# Substitutions in a helical minibinder against SdhE

The target was the FAD assembly factor SdhE from Alphaproteobacteria: MSAPERDRREPEVGVLVRKLRFRCRALGIRELAVIMSGFFDAEGESMAVTELRVLARLLDTYADPDLMDFLLGTKAWPGWAATVSARIESHVRGRRPGS

The starting design was a 94-residue minibinder: SLWEELYDDIRGFLKKLAKLAEKSEELKKIFREQLSAFAGFIVNAGRNPEKAVKFAEEFIEIFKKYEKLLPELGDLAEDVEKSIEKVKKSLESQ

Backbone model:
Amino acid sequence: MSAPERDRREPEVGVLVRKLRFRCRALGIRELAVIMSGFFDAEGESMAVTELRVLARLLDTYADPDLMDFLLGTKAWPGWAATVSARIESHVRGRRPGS
Amino acid sequence: SLWEELYDDIRGFLKKLAKLAEKSEELKKIFREQLSAFAGFIVNAGRNPEKAVKFAEEFIEIFKKYEKLLPELGDLAEDVEKSIEKVKKSLESQ
Repeated sequence: MSAPERDRREPEVGVLVRKLRFRCRALGIRELAVIMSGFFDAEGESMAVTELRVLARLLDTYADPDLMDFLLGTKAWPGWAATVSARIESHVRGRRPGS
Repeated sequence: SLWEELYDDIRGFLKKLAKLAEKSEELKKIFREQLSAFAGFIVNAGRNPEKAVKFAEEFIEIFKKYEKLLPELGDLAEDVEKSIEKVKKSLESQ
């Protein structure tokens, strides 16, 4: 019955984190997968559940070429993803995650 | 920072190349080569600065290889080269 102190994240959040890690690694454009999995490996454990759901929605909504266009700046990130896109943009520039 | 400046220069180059490549299969192939170097740069910039510089230099070597096909990108390539040198100098003084 006794359980050791666990990660502060709830079990359903952990499932979402694992799913998103897999999805980032499984993106069809190699370079996109490298960038997004690097981002998620660095940031995924620190993201709030609401941010994780926004990332999932981004990956559900847009094909790989659109996601690449967002990263290159040839297409604007959707406004509803602003907090997550800011994290991605900070990460790819080599900035530390927000304090 | 110098790293963000280099990142923005490479991204700006790729943004313009992507636009030029919309109707050119030859330029799409070059874009893919340079995108690969950019991804290598991103992965290493916060972790292995010497390797990140090597990917940025590879990015410029790809430009030089195809320079005659990329007349619109010369000024942007020069910006990337200048930013690489700033980063290299910063690393040498550490």

The site on SdhE was largely helical. Its nonpolar side chains, Val34, Ile35, Met68, Leu72 and Val92, lay among charged ones, including Arg30, Glu31, Asp69, Glu89 and Arg93, beside a loop carrying Gly73 and Thr74. The binder met this surface with its first two helices.

All structures and binding outcomes described here were computed, not measured. Each variant was built on and compared with the best design so far, called the incumbent.

## Asp8 to Gln and Phe31 to Tyr

Binder Asp8, in helix 1, formed a salt bridge with target Arg93, while Phe31, in helix 2, rested against target Leu72. The predicted consequence of substituting both was much weaker binding.

The variant could not be placed reliably on the target. Removing a charge pair or bringing a hydroxyl against leucine could each have been costly. The starting design remained the incumbent.

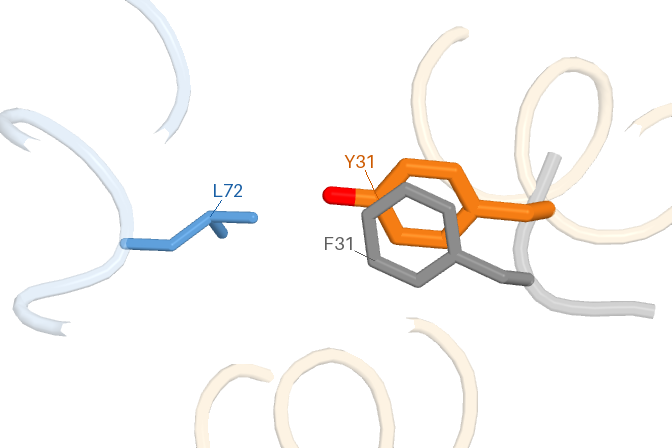
Phe31 to Tyr beside target Leu72, with the old side chain in gray, the new in orange and the target in blue. Dashes in these pictures mark polar contacts in a single prediction; some don't hold up in repeat predictions, and the text doesn't count them.

## Lys15 to His and Ser36 to Tyr

Binder Lys15, in helix 1, touched target Gly73 and Thr74 and hydrogen-bonded to the Gly73 backbone. Binder Ser36, in helix 2, touched target Glu31. For this variant, predicted affinity fell, and it was set aside.

His15 kept the Thr74 contact but bonded to the backbone of target Leu72, while Tyr36 still met Glu31. A shorter, mostly neutral histidine may have suited the loop less well, although the bulky tyrosine could also have been responsible.

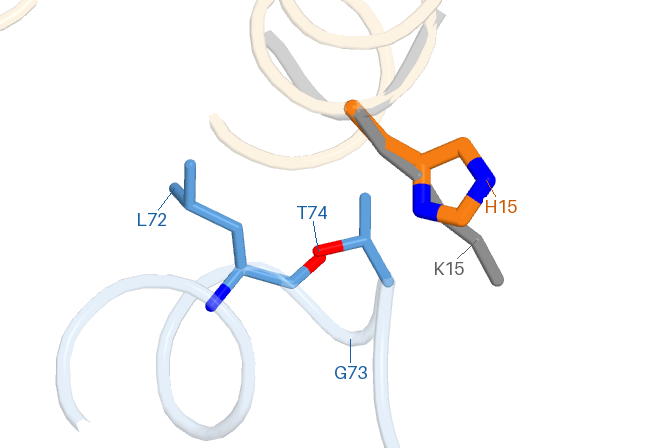
Lys15 to His beside target Leu72, Gly73 and Thr74.

## Ile42 to Val and Asn44 to Glu

In binder helix 2, Ile42 lay against target Ile35 and Val92, whereas Asn44 had no lasting partner on the target. With these substitutions, modeled binding held about steady, and the incumbent stayed.

Val42 reached the same nonpolar pair, and Glu44 remained unengaged. A branched side chain shorter by one carbon apparently sufficed.

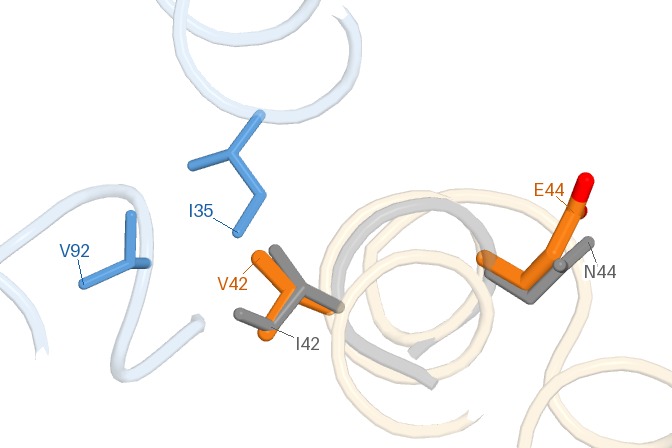
Ile42 to Val and Asn44 to Glu, with target Ile35 and Val92.

## Lys15 to Asn and Arg32 to Pro

Binder Lys15 met the target loop at Gly73 and Thr74, and Arg32, in helix 2, paired with target Glu31. These substitutions were predicted to weaken binding greatly and were dropped.

No dependable complex emerged. Proline lacks the backbone NH that sustains helical hydrogen bonding, so distortion of helix 2 was a plausible cause, alongside the loss of both positive charges.

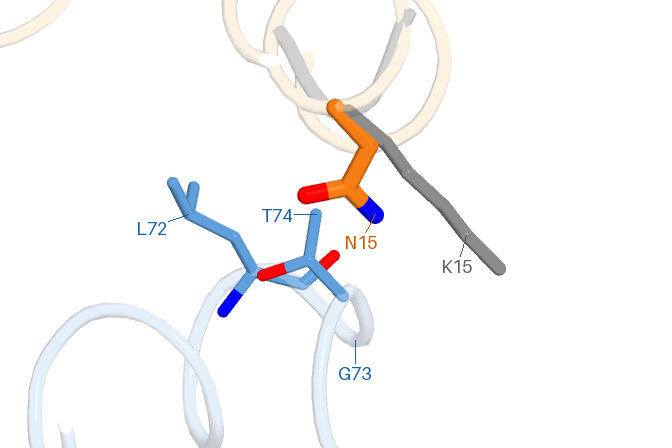
Lys15 to Asn, overlaid on the earlier pose near target Leu72, Gly73 and Thr74.

## Val43 to Tyr and Phe55 to Tyr

Binder Val43, in helix 2, touched target Val34, while Phe55, in helix 3, made no sustained target contact. The computed consequence of this pair was improved binding, and the variant became the incumbent.

Tyr43 covered both Val34 and target Gly38, and binder Arg47 gained a hydrogen bond to the Gly38 backbone. Glycine leaves an open patch on a helix, which a flat ring can cover. Since Tyr55 stayed off the interface, position 43 was the likelier contributor, but neither substitution was tested alone.

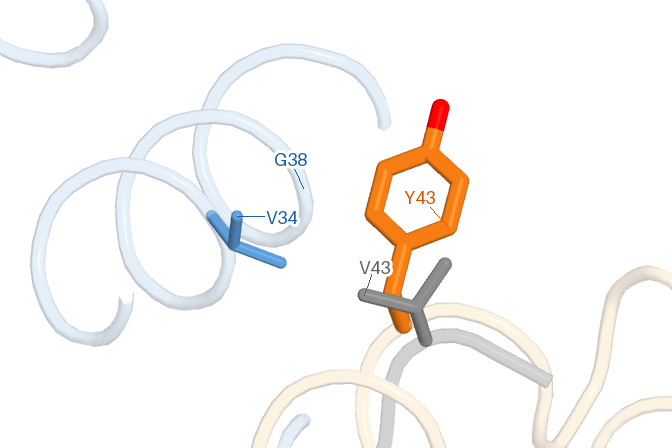
Val43 to Tyr beside target Val34 and Gly38.

## Ala39 to His and Arg47 to Ser

Binder Ala39, in helix 2, nestled against target Glu31, Val34 and Ile35. Arg47, in a binder loop, held the backbone of target Gly38. For this variant, predicted affinity fell steeply, and the incumbent stood.

Its bound orientation was uncertain. Histidine probably overfilled a space suited to a methyl group, and serine was probably too short to replace the arginine hydrogen bond.

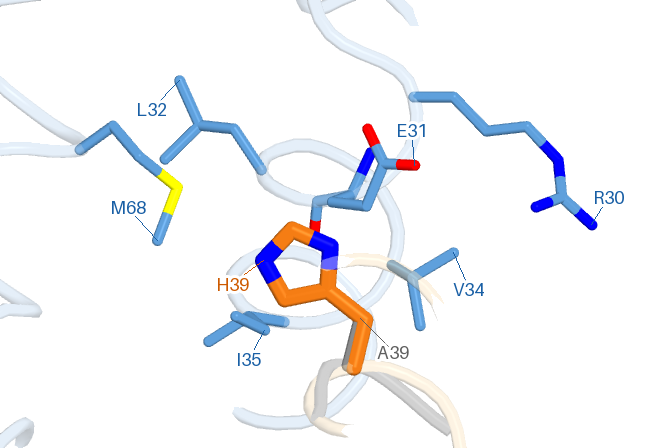
Ala39 to His, overlaid on the earlier pose near target Glu31, Val34, Ile35 and Met68.

## Tyr7 to Glu and Ala18 to Thr

In binder helix 1, Tyr7 leaned on target Val92 and Arg93, while Ala18 had no regular target contact. With these substitutions, modeled binding weakened sharply, and neither was kept.

The modeling gave no trustworthy arrangement to inspect. Exchanging an aromatic ring for a carboxylate may have removed useful packing and brought negative charge near target Glu89.

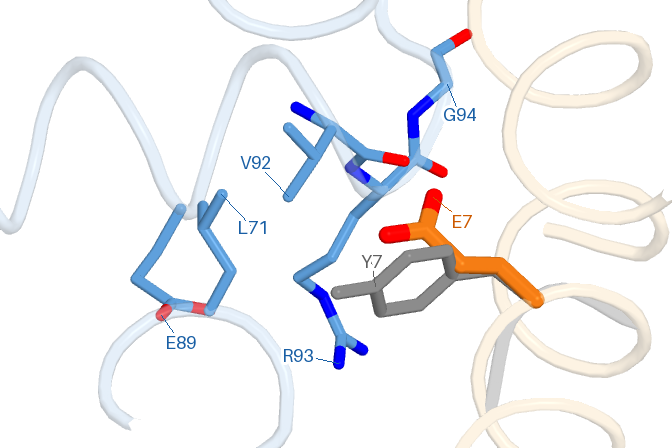
Tyr7 to Glu, overlaid on the earlier pose near target Glu89, Val92 and Arg93.

## Lys15 to Arg and Arg47 to Tyr

Binder Lys15 and Arg47 hydrogen-bonded to the target backbone at Gly73 and Gly38, respectively. Their replacement was predicted to weaken binding and was not adopted.

Arg15 touched only target Thr74, and Tyr47 merely grazed target Ala42 and Arg96. Binder Arg11 also lost its bond to target Leu72 and sat close to the like charge of target Arg93. The combined loss of backbone bonds may explain the decline.

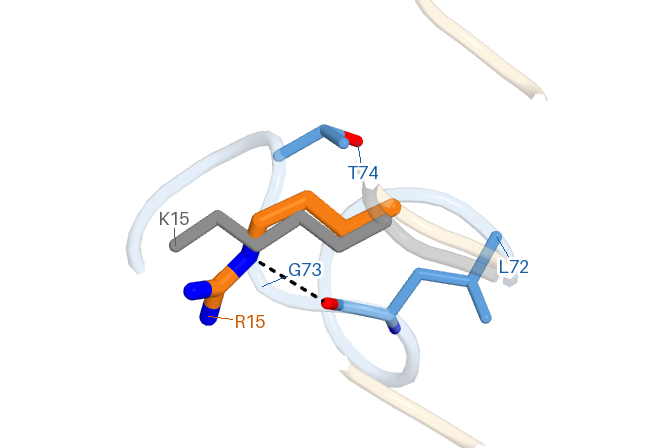
Lys15 to Arg beside target Leu72, Gly73 and Thr74.

## Glu4 to Gln and Arg11 to His

In binder helix 1, Glu4 touched target Arg93. Binder Arg11 bonded to the backbones of target Leu71 and Leu72 and formed a salt bridge with target Glu89. The predicted consequence of substituting both was far poorer binding, so the incumbent remained.

Gln4 hydrogen-bonded to target Arg96. His11 retained Leu72 but lost Leu71 and Glu89, and binder Lys15 lost its bond to target Gly73. Histidine probably lacked the reach and charge needed at position 11.

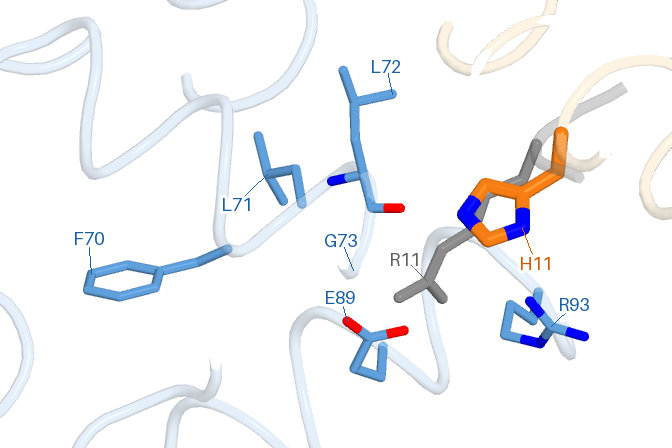
Arg11 to His beside target Leu71, Leu72 and Glu89.

## Tyr7 to Trp and Arg47 to Asp

Binder Tyr7 covered target Val92 and Arg93, and binder Arg47 engaged target Gly38. For this variant, computed affinity fell far below that of the incumbent, which was retained.

Trp7 kept both partners and added a bond to the Val92 backbone, but Asp47 had no stable target contact, and binder Glu4 parted from Arg93. Losing Arg47 was a plausible cause, particularly with an acid placed near target Asp41, though the larger ring could not be cleared of blame.

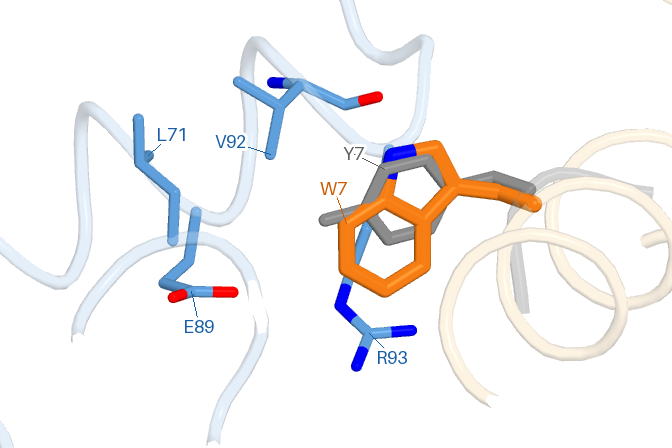
Tyr7 to Trp beside target Leu71, Glu89, Val92 and Arg93.

## Ala18 to Lys and Gly40 to Glu

Neither binder Ala18, in helix 1, nor Gly40, in helix 2, consistently touched the target. With these substitutions, predicted binding improved, and both were carried forward.

Lys18 formed a salt bridge with target Asp69, and Glu40 with target Arg30. The longer side chains appeared to recruit unused complementary charges, though their shares of the gain were not separated. Binder Lys15 traded target Gly73 for contact with Leu72, suggesting that its backbone bond was dispensable.

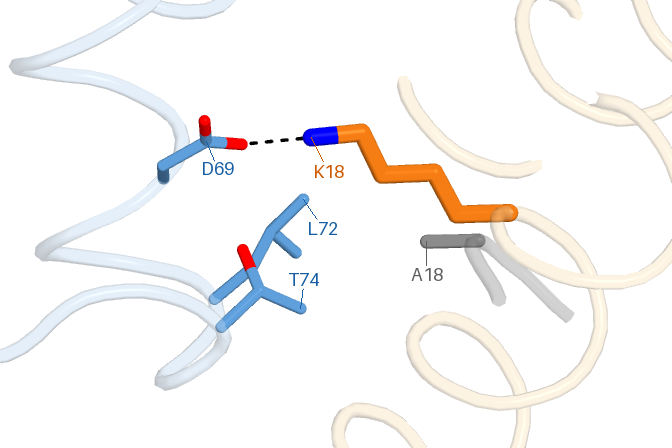
Ala18 to Lys beside target Asp69, Leu72 and Thr74.

## Tyr43 to Phe and Gly46 to Ile

Binder Tyr43 lay over target Val34 and Gly38, while Gly46, in the binder loop, brushed target Arg96. The substitutions were predicted to leave binding about unchanged and were not kept.

Phe43 preserved both contacts, implying that the ring mattered more than its hydroxyl. Ile46 settled against target Gly94 and Arg96, but binder Glu4 lost the salt bridge it made with target Arg93 in the incumbent.

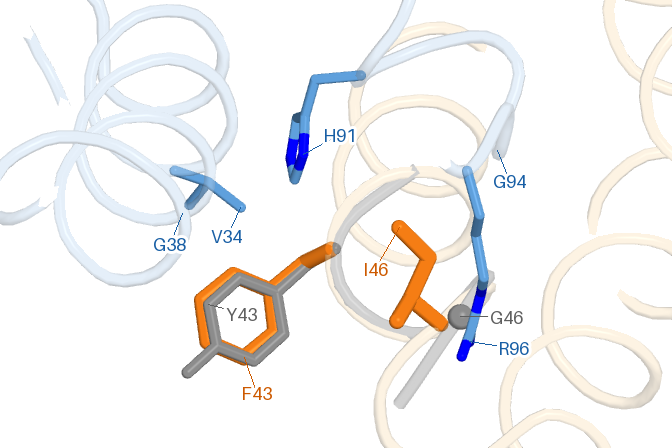
Tyr43 to Phe and Gly46 to Ile, with target Val34, Gly38, Gly94 and Arg96.

## Glu4 to Trp and Arg32 to Tyr

Binder Glu4 paired with target Arg93, and binder Arg32 by now only skimmed target Glu31. The modeled consequence of replacing them was weaker binding, and the variant was discarded.

Trp4 touched target Arg93 and Pro97 and bonded to the Arg95 backbone, while Tyr32 scarcely reached target Ile29 and Glu31. Binder Phe38 lost contact with target Leu72. The new contacts may not have repaid the lost packing and charge complementarity.

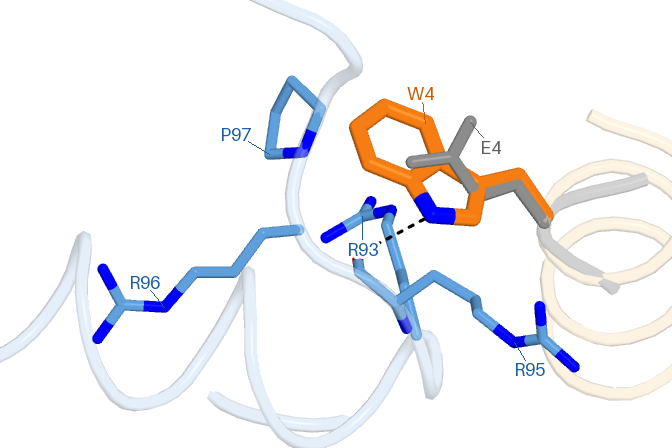
Glu4 to Trp beside target Arg93, Arg95, Arg96 and Pro97.

## Glu4 to Gln and Gly46 to Glu

Binder Glu4 held its salt bridge to target Arg93, and binder Gly46 lay at the fringe of target Arg96. For this variant, predicted affinity stayed roughly level, leaving the incumbent in place.

Gln4 still rested on Arg93, and Glu46 made only glancing contact with target Gly94, Arg95 and Arg96. The salt bridge therefore seemed inessential, unless the new acid compensated for it.

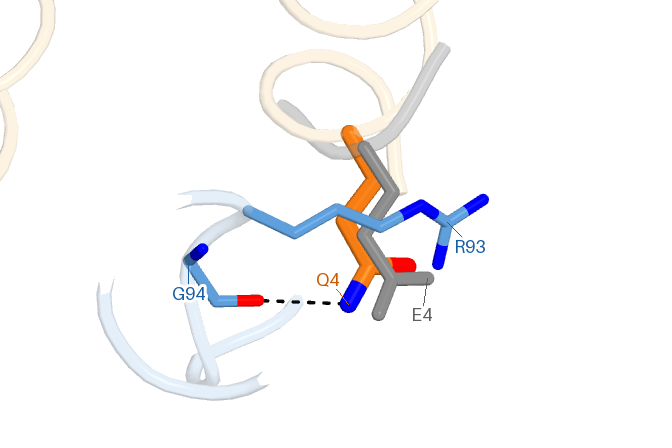
Glu4 to Gln beside target Arg93 and Gly94.

## Tyr43 to Val and Arg47 to Lys

Binder Tyr43 spanned target Val34 and Gly38, and binder Arg47 bonded to the latter's backbone. With these substitutions, computed binding weakened, and the incumbent was kept.

Val43 reached only Val34, and Lys47 found no persistent partner, so both positions had let go of Gly38. Positive charge alone apparently could not maintain this part of the interface.

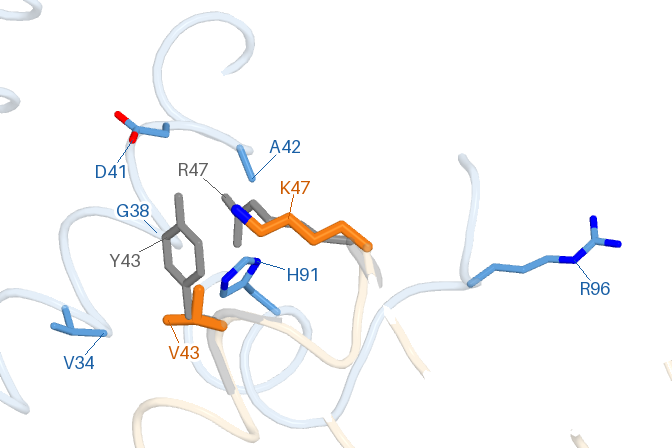
Tyr43 to Val and Arg47 to Lys, with target Val34, Gly38, Asp41 and Ala42.

## Arg11 to Lys and Ile42 to Val

Binder Arg11 linked target Leu71, Leu72 and Glu89, while binder Ile42 met target Ile35 and Val92. The substitutions were predicted to leave binding much the same and were not adopted.

Lys11 kept the Glu89 salt bridge and the Leu71 bond, touching Leu72 without bonding to it. Val42 retained its partners, and binder Phe38 shifted from Leu72 to Ile35. Set against the earlier histidine, this suggested that position 11 chiefly needed a long cation.

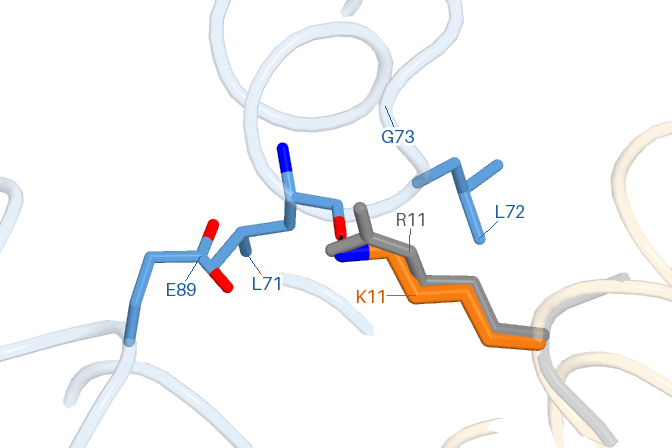
Arg11 to Lys beside target Leu71, Leu72, Gly73 and Glu89.

## The final design

The best design overall carried Val43 to Tyr, Phe55 to Tyr, Ala18 to Lys and Gly40 to Glu. It was predicted to bind far better than the starting design, through a confidently modeled interface.

Its sequence was: SLWEELYDDIRGFLKKLKKLAEKSEELKKIFREQLSAFAEFIYNAGRNPEKAVKYAEEFIEIFKKYEKLLPELGDLAEDVEKSIEKVKKSLESQ

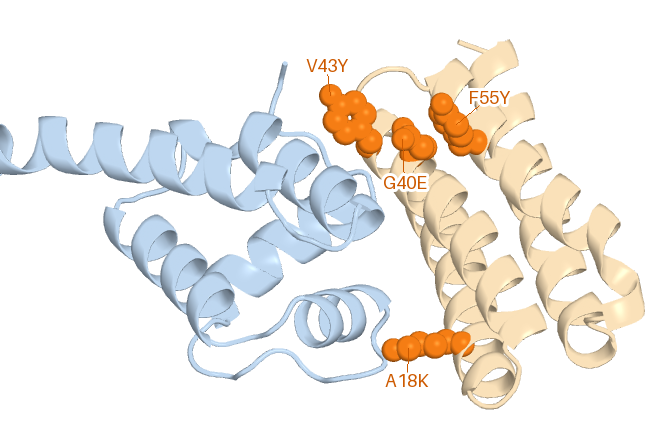
The final complex, with the target in pale blue, the binder in pale orange and the substituted side chains as orange spheres.

## What SdhE wants from a binder

The predictions favored a nonpolar center, with binder Leu14, Phe31 and Phe38 around target Leu72, binder Leu35 on target Met68, and isoleucine or valine at position 42 against target Ile35 and Val92. They also favored a small residue at binder position 39, tyrosine at 7 against target Val92 and Arg93, and an aromatic ring at 43 over target Val34 and Gly38.

Around this center, the preferred designs matched the target's charges: a long cation at binder position 11 for target Glu89, Asp8 for target Arg93, Lys18 for target Asp69 and Glu40 for target Arg30. They retained binder Lys15 beside target Thr74 and binder Arg47 on the backbone of target Gly38.

The predictions argued against replacing binder Lys15 or Arg47, even with another cation, and against proline in helix 2, bulk at 39, an acid at 7 and histidine at 11. Because every substitution was made with a partner, these preferences for individual positions remain inferences.